# Fitting a Nanobody to the Helices of FliT

A phenylalanine on one helix of the flagellar protein FliT, from an unclassified Bacteroidota organism, lay at the heart of the site studied here. The binder was a 126-residue nanobody. Every statement about binding was inferred from computed structures, and nothing was measured.

Target sequence: MSTSDRLDTLLRLGRQIREAAQAEEWDRATDLVTRRTKAFQKIGDEGEEGTSPSDMDRRKLQALFAQNESLAELFRCRRDEIEDELAQIGSLRRAQSSYRENSTESGALHDDLTG

Starting nanobody: QVQLQESGGGLVQAGGSLRLSCAASGNVIRIGYAGWYRQAPGKERELVASIFSNGGTDYADSVKGRFTISRDNAKNTVYLQMNSLKPEDTAVYYCAAMIRDADGPVNPADLPPNYWGQGTQVTVSS

The two are predicted to dock like this:
């Protein structure tokens, strides 16, 4: 497989990762990341001596670098959103617990079934 | 953890020369690609030169014949020799590489295998 073909494969996988992430299919996105990482490592294993890269390969490498940066930002933004949502849920649960504590019945009418 | 560290930037008069270095540290298997990018104030970052594992190189038209990218695999270092510098070469220069950790990915969701230096300022005075 030529360098150009491997770059095309990586770019296609990157688009699939973006599509999965935008659809909030995070398990599929993570699986695609794993596939892309393995495909990326194969580029580094080939000894293609004496071959000069074409202008098209340079453009594909620029696109691949930009795609990598865009995907990293996408995942970072999603993790920030999840952290904000979890913090909000935690605040709601603390408010609900305070409300329940104010409405807790006095009296110790419960079976002491020690388990 | 792989890290890239740049050096060699500075102030130089037009017509002068500088040599930038980008050393990779950590347990590195190079992936066969490294490049130098630059970003001038108010402009988008652009690829200046790239080098492949097979020794192939490529240059932006604006620097052909003046800049030379090279590497020393034993030192995991990439160089950019910049000759005949012009004021329009003034920018922050960043090295970048796609690098494989020798131990493989620590986290299966690791994204992406891009590594960047911090940038080094090159200023060319008239």

Each variant was made from, and compared with, the best design so far, called the template. Numbering is sequential along each chain and follows no antibody scheme. All mutations were in the nanobody's binding loops, CDR1 to CDR3.

## 1. p.Tyr33Pro/p.Pro105Ala

Versus the template, p.Tyr33Pro/p.Pro105Ala was predicted to be the weaker binder. Tyr33 in CDR1 had rested against the target's Leu61 and Phe65, whereas Pro105 in CDR3 only grazed its Thr37 and Gln41. The variant could not be placed reliably. Losing the aromatic ring was the likelier cause, although the mutations were not separated.

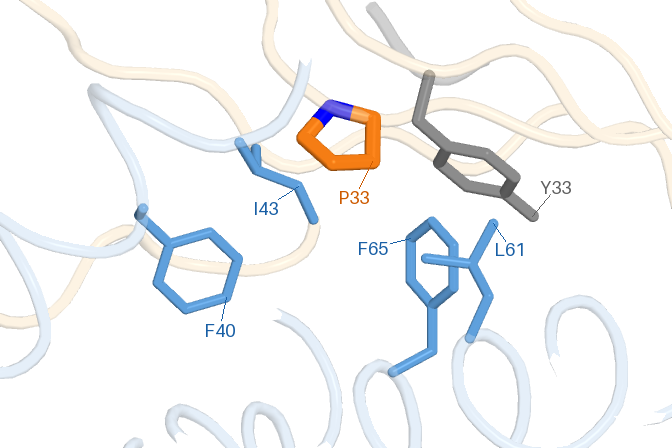
Position 33 in p.Tyr33Pro, with the old side chain gray, the new one orange, and target residues including Leu61 and Phe65 blue. These views use one predicted model apiece and draw its polar contacts as dashes; the text follows the consensus of the predictions, so the two can differ.

## 2. p.Pro105Tyr

As a result of p.Pro105Tyr, predicted affinity held about level. The tyrosine made fuller contact with target Thr37, but a hydrogen bond from the backbone of binder Pro108 to target Thr34 disappeared. Gain and loss may have cancelled, and the template was kept.

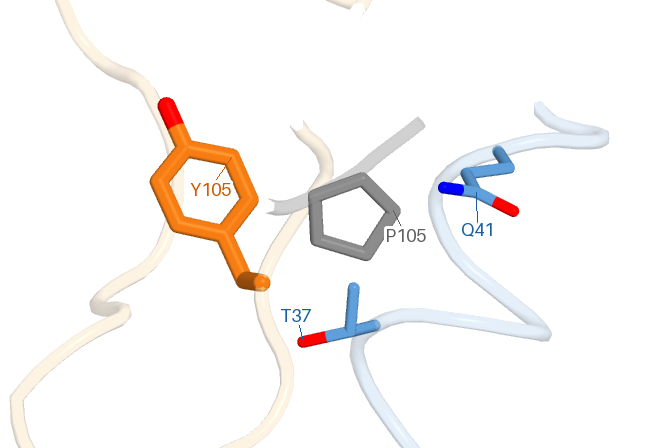
The p.Pro105Tyr mutation beside target Thr37 and Gln41.

## 3. p.Ala97Asp/p.Pro105Leu

The modelled outcome of p.Ala97Asp/p.Pro105Leu was a large loss of engagement. No dependable complex emerged. Ala97, at the base of CDR3, had lightly touched target Phe65. Since position 105 had tolerated tyrosine, suspicion fell on the aspartate, whose charge would be costly to bury.

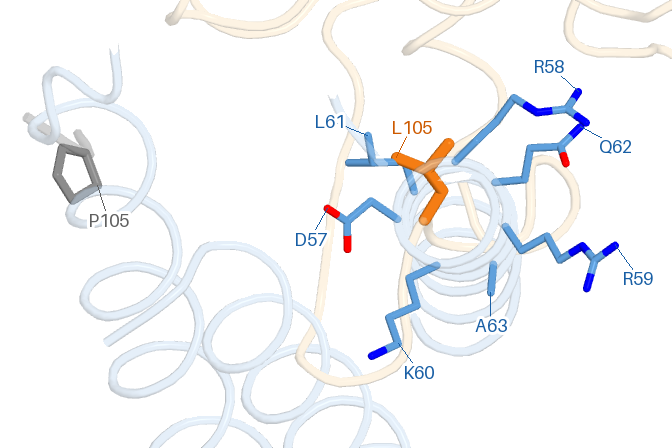
The p.Pro105Leu mutation laid onto the template's pose, with target residues Asp57 to Ala63.

## 4. p.Phe52Ile

The p.Phe52Ile variant was predicted to bind more strongly and became the template. In CDR2, the phenylalanine had lain against the target's Pro53 and Leu61; isoleucine kept Leu61 and met Arg58 instead of Pro53. Binder Asn114 also settled against target Glu69, although the Pro108 hydrogen bond was lost. The smaller, branched side chain perhaps fitted more closely against the helix.

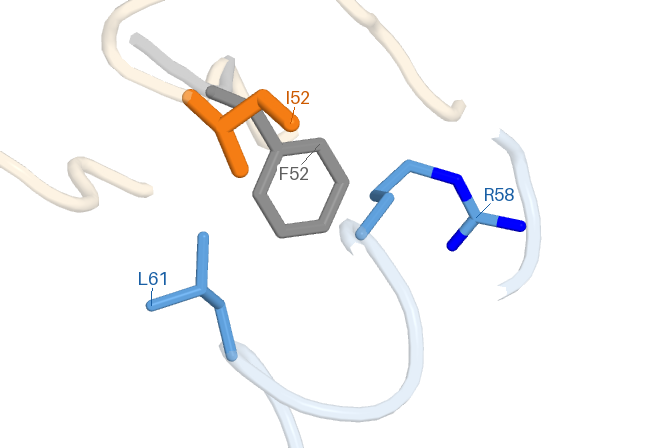
The p.Phe52Ile mutation near target Arg58 and Leu61, with the old binder laid onto the new pose.

## 5. p.Arg100Lys/p.Pro112Phe

With p.Arg100Lys/p.Pro112Phe, both in CDR3, computed affinity stayed about the same. Lysine preserved arginine's salt bridge to target Asp45 and its hydrogen bond to the Gln41 backbone. Residue 112 left the target's Thr37 and Phe40 for Leu71, Ala72 and Phe75, while binder Pro113 took over at Phe40 and some other contacts lapsed. The interface seemed merely rearranged, and the template stayed.

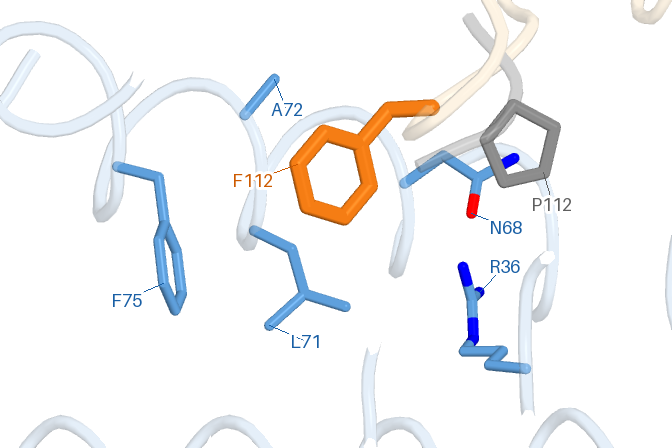
The p.Pro112Phe mutation near target Leu71, Ala72 and Phe75, with the old binder laid onto the new pose.

## 6. p.Met98Ser

For p.Met98Ser, the predicted outcome was a large loss of binding. Met98 in CDR3 had reached into a hydrophobic patch formed by the target's Phe40, Leu61, Leu64 and Phe65. Serine was probably too short and polar to fill it, and modelling found no convincing pose.

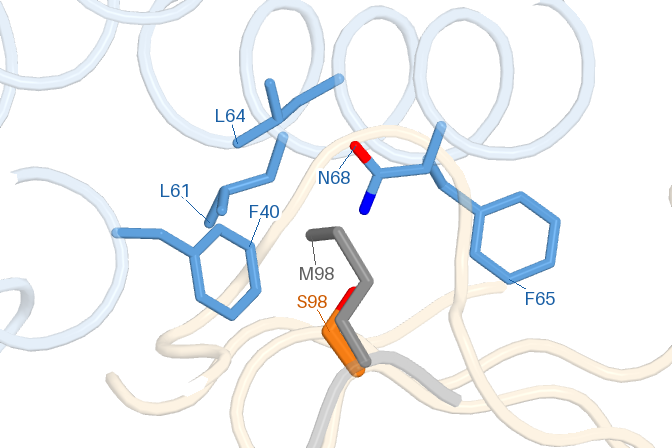
The p.Met98Ser mutation laid onto the template's pose, with target Phe40, Leu61, Leu64 and Phe65.

## 7. p.Gly56Trp/p.Met98Asn

Compared with the template, p.Gly56Trp/p.Met98Asn was expected to bind more weakly. Gly56 in CDR2 had only brushed target Pro53; tryptophan spread over the target's Thr3, Ser52, Pro53 and Asp57 and hydrogen-bonded to Thr51. Asn98 abandoned the hydrophobic patch for a hydrogen bond to target Gln41, and the binder shifted. The new contacts apparently could not replace the lost packing, though neither mutation was tested alone.

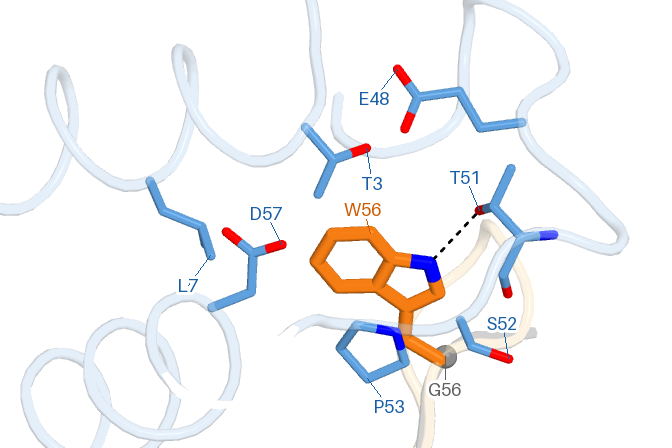
The p.Gly56Trp mutation near target Thr3, Thr51, Ser52, Pro53 and Asp57, with the old binder laid onto the new pose.

## 8. p.Ser50Asp/p.Thr57Asp

Following p.Ser50Asp/p.Thr57Asp in CDR2, predicted affinity increased, and both mutations entered the template. Ser50 had scarcely reached target Gln62, but Asp50 formed a salt bridge with target Arg58. Binder Asp57, like the threonine before it, only skimmed that arginine. The bridge was the likelier source of the gain, which came despite binder Asp58 approaching the similarly charged target Asp55.

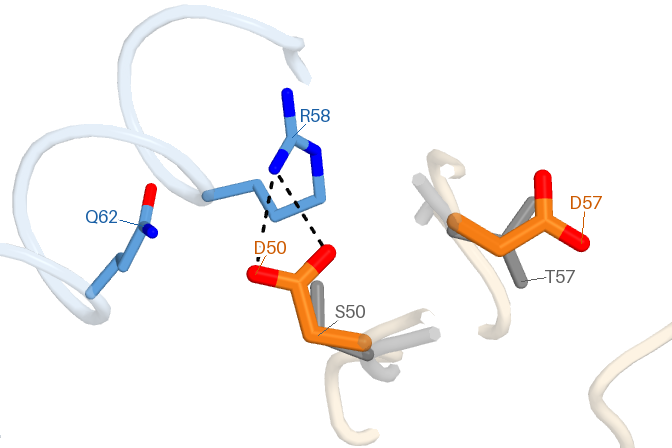
The p.Ser50Asp/p.Thr57Asp mutations beside target Arg58 and Gln62.

## 9. p.Asp50Trp

The computed effect of p.Asp50Trp was a steep fall in engagement. Tryptophan could not form the salt bridge to target Arg58, and no trustworthy pose was obtained. Because the uncharged serine had been workable here, the ring's bulk probably added to the damage.

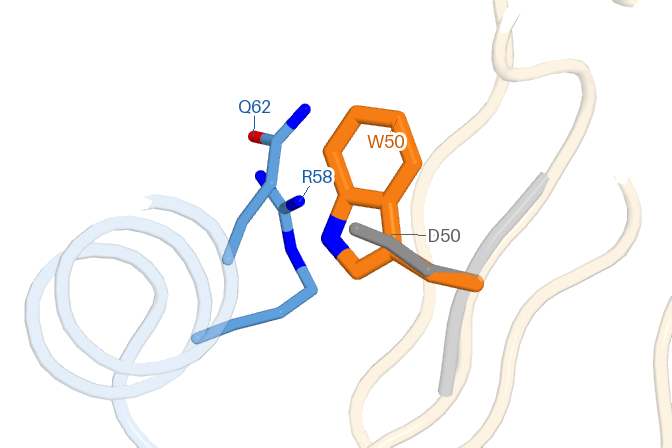
The p.Asp50Trp mutation laid onto the template's pose, with target Arg58 and Gln62.

## 10. p.Ala109Asp

The p.Ala109Asp variant was predicted to bind about as well as the template, which was retained. This CDR3 residue exchanged glancing contact with the target's Val33 and Thr34 for an equally slight touch on Thr30. At the rim, the added charge presumably remained in water.

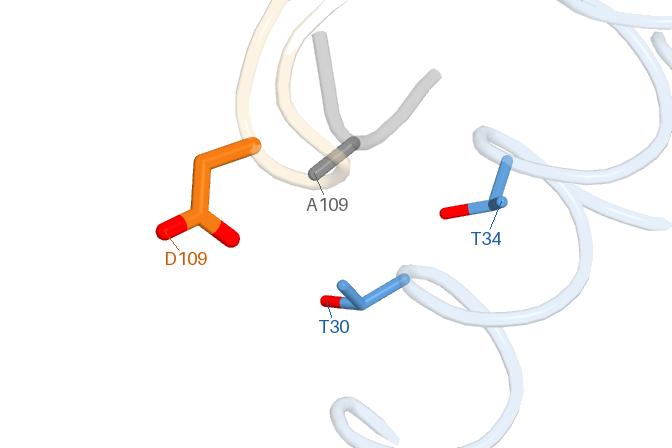
The p.Ala109Asp mutation near target Thr30 and Thr34.

## 11. p.Tyr33Ile/p.Met98Leu

As a result of p.Tyr33Ile/p.Met98Leu, expected affinity dropped sharply. Tyr33 had covered the target's Leu61, Gln62 and Phe65, with Met98 alongside on Phe40, Leu61 and Phe65. Both replacements were hydrophobic, yet the complex could not be modelled with confidence. Shape evidently mattered too, but this pair alone could not show at which position.

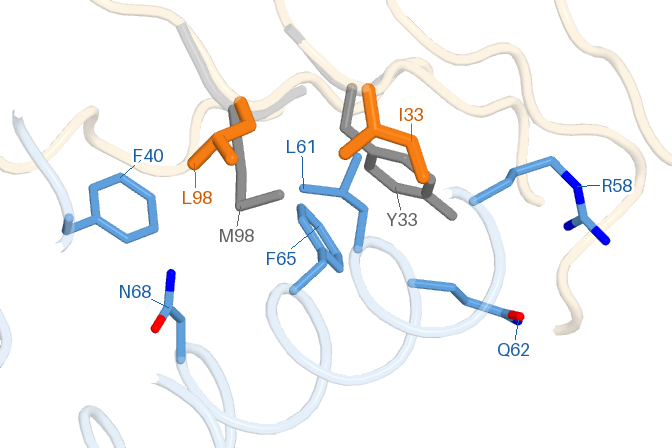
The p.Tyr33Ile/p.Met98Leu mutations laid onto the template's pose, with target Phe40, Leu61, Gln62 and Phe65.

## 12. p.Leu111Tyr

The outcome of p.Leu111Tyr for predicted engagement was essentially no change. Leu111 in CDR3 had nestled among the target's Val33, Leu71, Ala72 and Phe75, whereas tyrosine found no lasting contact. Other contacts came and went, with binder Ile31 gaining the target's Phe40 and Ile43, perhaps in compensation. The template stood.

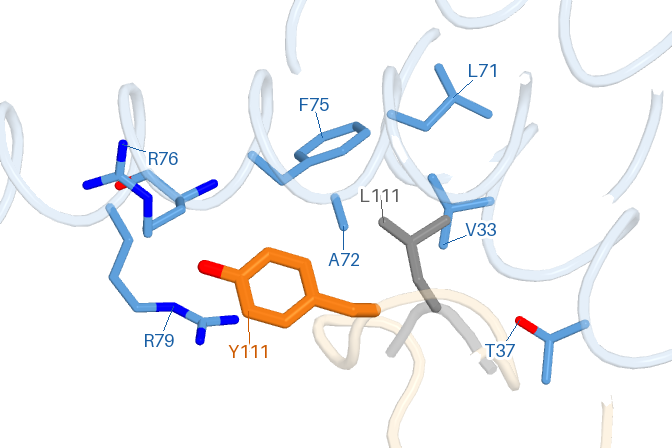
The p.Leu111Tyr mutation near target Val33, Leu71, Ala72 and Phe75.

## 13. p.Asp50Glu/p.Pro108Arg

Against the template, p.Asp50Glu/p.Pro108Arg was modelled as the weaker binder. Glutamate kept the charge but hydrogen-bonded to target Gln62 instead of pairing with Arg58, and binder Asp58 lost its own bridge to that arginine. Residue 108 in CDR3 remained marginal, near target Val33. The extra methylene at position 50 plausibly misplaced the carboxylate, although Arg108 could have contributed.

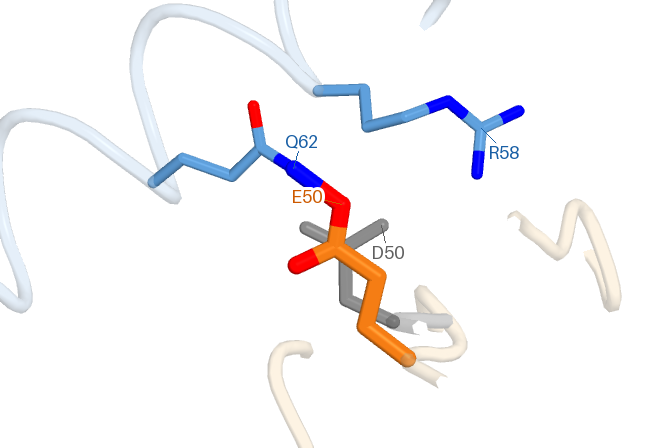
The p.Asp50Glu mutation beside target Arg58 and Gln62.

## 14. p.Tyr33Lys/p.Asn54Thr

With p.Tyr33Lys/p.Asn54Thr, predicted affinity decreased greatly. No credible binding mode remained. Lysine replaced the ring that had covered target Leu61 and Phe65 with a flexible, charged chain, a likely mismatch. Asn54 in CDR2 had leaned on target Pro53, and its share in the loss was unknown.

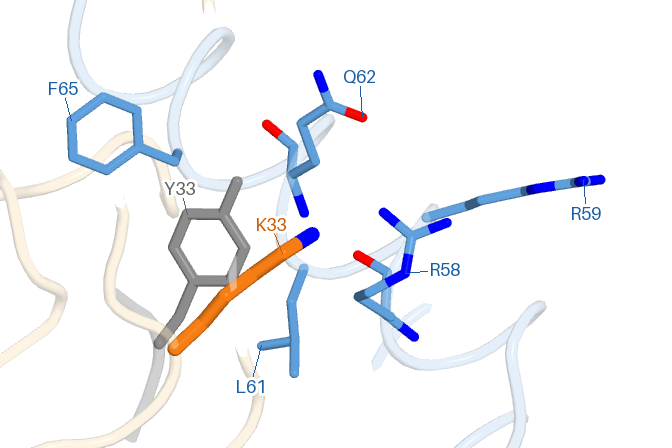
The p.Tyr33Lys mutation laid onto the template's pose, with target Arg58, Leu61, Gln62 and Phe65.

## 15. p.Gly56Ile/p.Met98Leu

The modelled outcome of p.Gly56Ile/p.Met98Leu was improved engagement, and the pair was carried forward. Where glycine had hardly touched target Arg58, Ile56 lay against the target's Ser54 and Asp55. Leu98 kept methionine's partners and added target Leu64, while binder Asn54 gained a hydrogen bond to the target's Pro53 backbone. Either mutation could have supplied the benefit. Leucine's acceptance here pointed to p.Tyr33Ile as the main liability in variant 11.

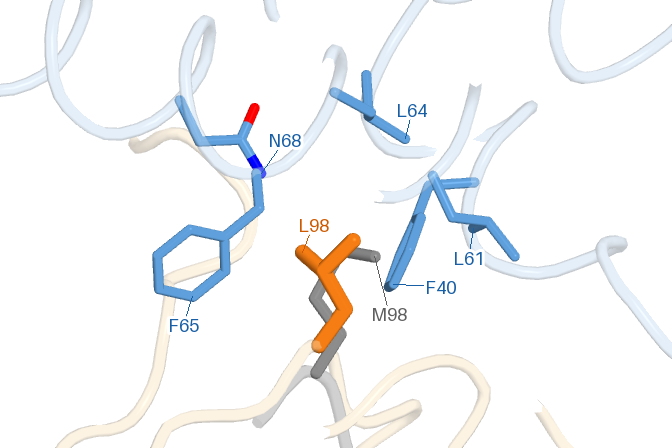
The p.Met98Leu mutation among target Phe40, Leu61, Leu64 and Phe65.

## 16. p.Tyr33Ile/p.Pro112Leu

Versus the template, p.Tyr33Ile/p.Pro112Leu was predicted to be a far weaker binder. Its placement on the target was uncertain. Pro112 had contacted the target's Thr37 and Phe40, but an earlier variant had tolerated phenylalanine there. The more probable cause was again the removal of Tyr33 from target Leu61, Gln62 and Phe65.

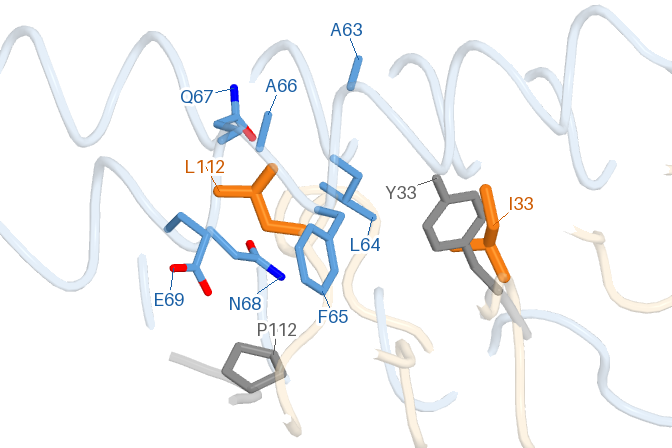
The p.Tyr33Ile/p.Pro112Leu mutations laid onto the template's pose, with target residues Ala63 to Glu69.

## The resulting design

The best design was variant 15, carrying p.Ser50Asp/p.Phe52Ile/p.Gly56Ile/p.Thr57Asp/p.Met98Leu. It was predicted to bind far better than the starting nanobody, with a confidently modelled interface.

Final nanobody: QVQLQESGGGLVQAGGSLRLSCAASGNVIRIGYAGWYRQAPGKERELVADIISNGIDDYADSVKGRFTISRDNAKNTVYLQMNSLKPEDTAVYYCAALIRDADGPVNPADLPPNYWGQGTQVTVSS

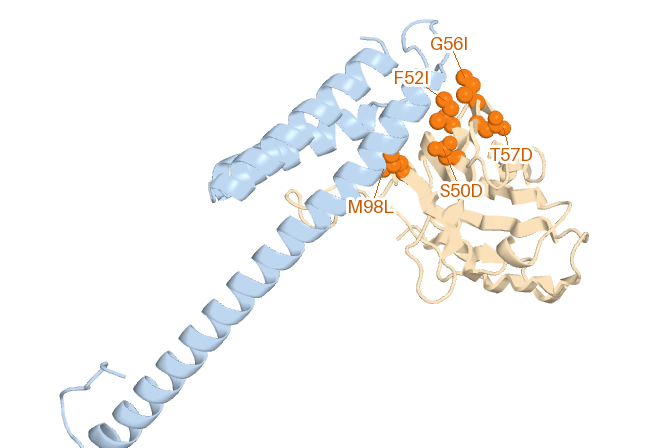
The final complex, with the target pale blue, the binder pale orange and side chains that differ from the start shown as orange spheres.

## What this target asked of a binder

The predictions favored close hydrophobic packing over the target's Phe40, Leu61, Leu64 and Phe65, supplied by tyrosine at binder position 33 and leucine or methionine at 98. Every variant lacking Tyr33 fared worse, though each carried a second mutation.

Beside this patch, they favored pairing target Arg58 with short acidic side chains, binder Asp50 and Asp58, with isoleucine at 52 and possibly 56. A positive residue at binder position 100 paired with target Asp45. Binder Asn114 and Trp116, never varied, hydrogen-bonded to target Glu69. Positions 105, 109, 111 and 112 accepted substitutions without predicted gain.

The changes to avoid, on these predictions, were replacing Tyr33, putting a polar residue at 98, lengthening or enlarging Asp50, and probably introducing charge at 97.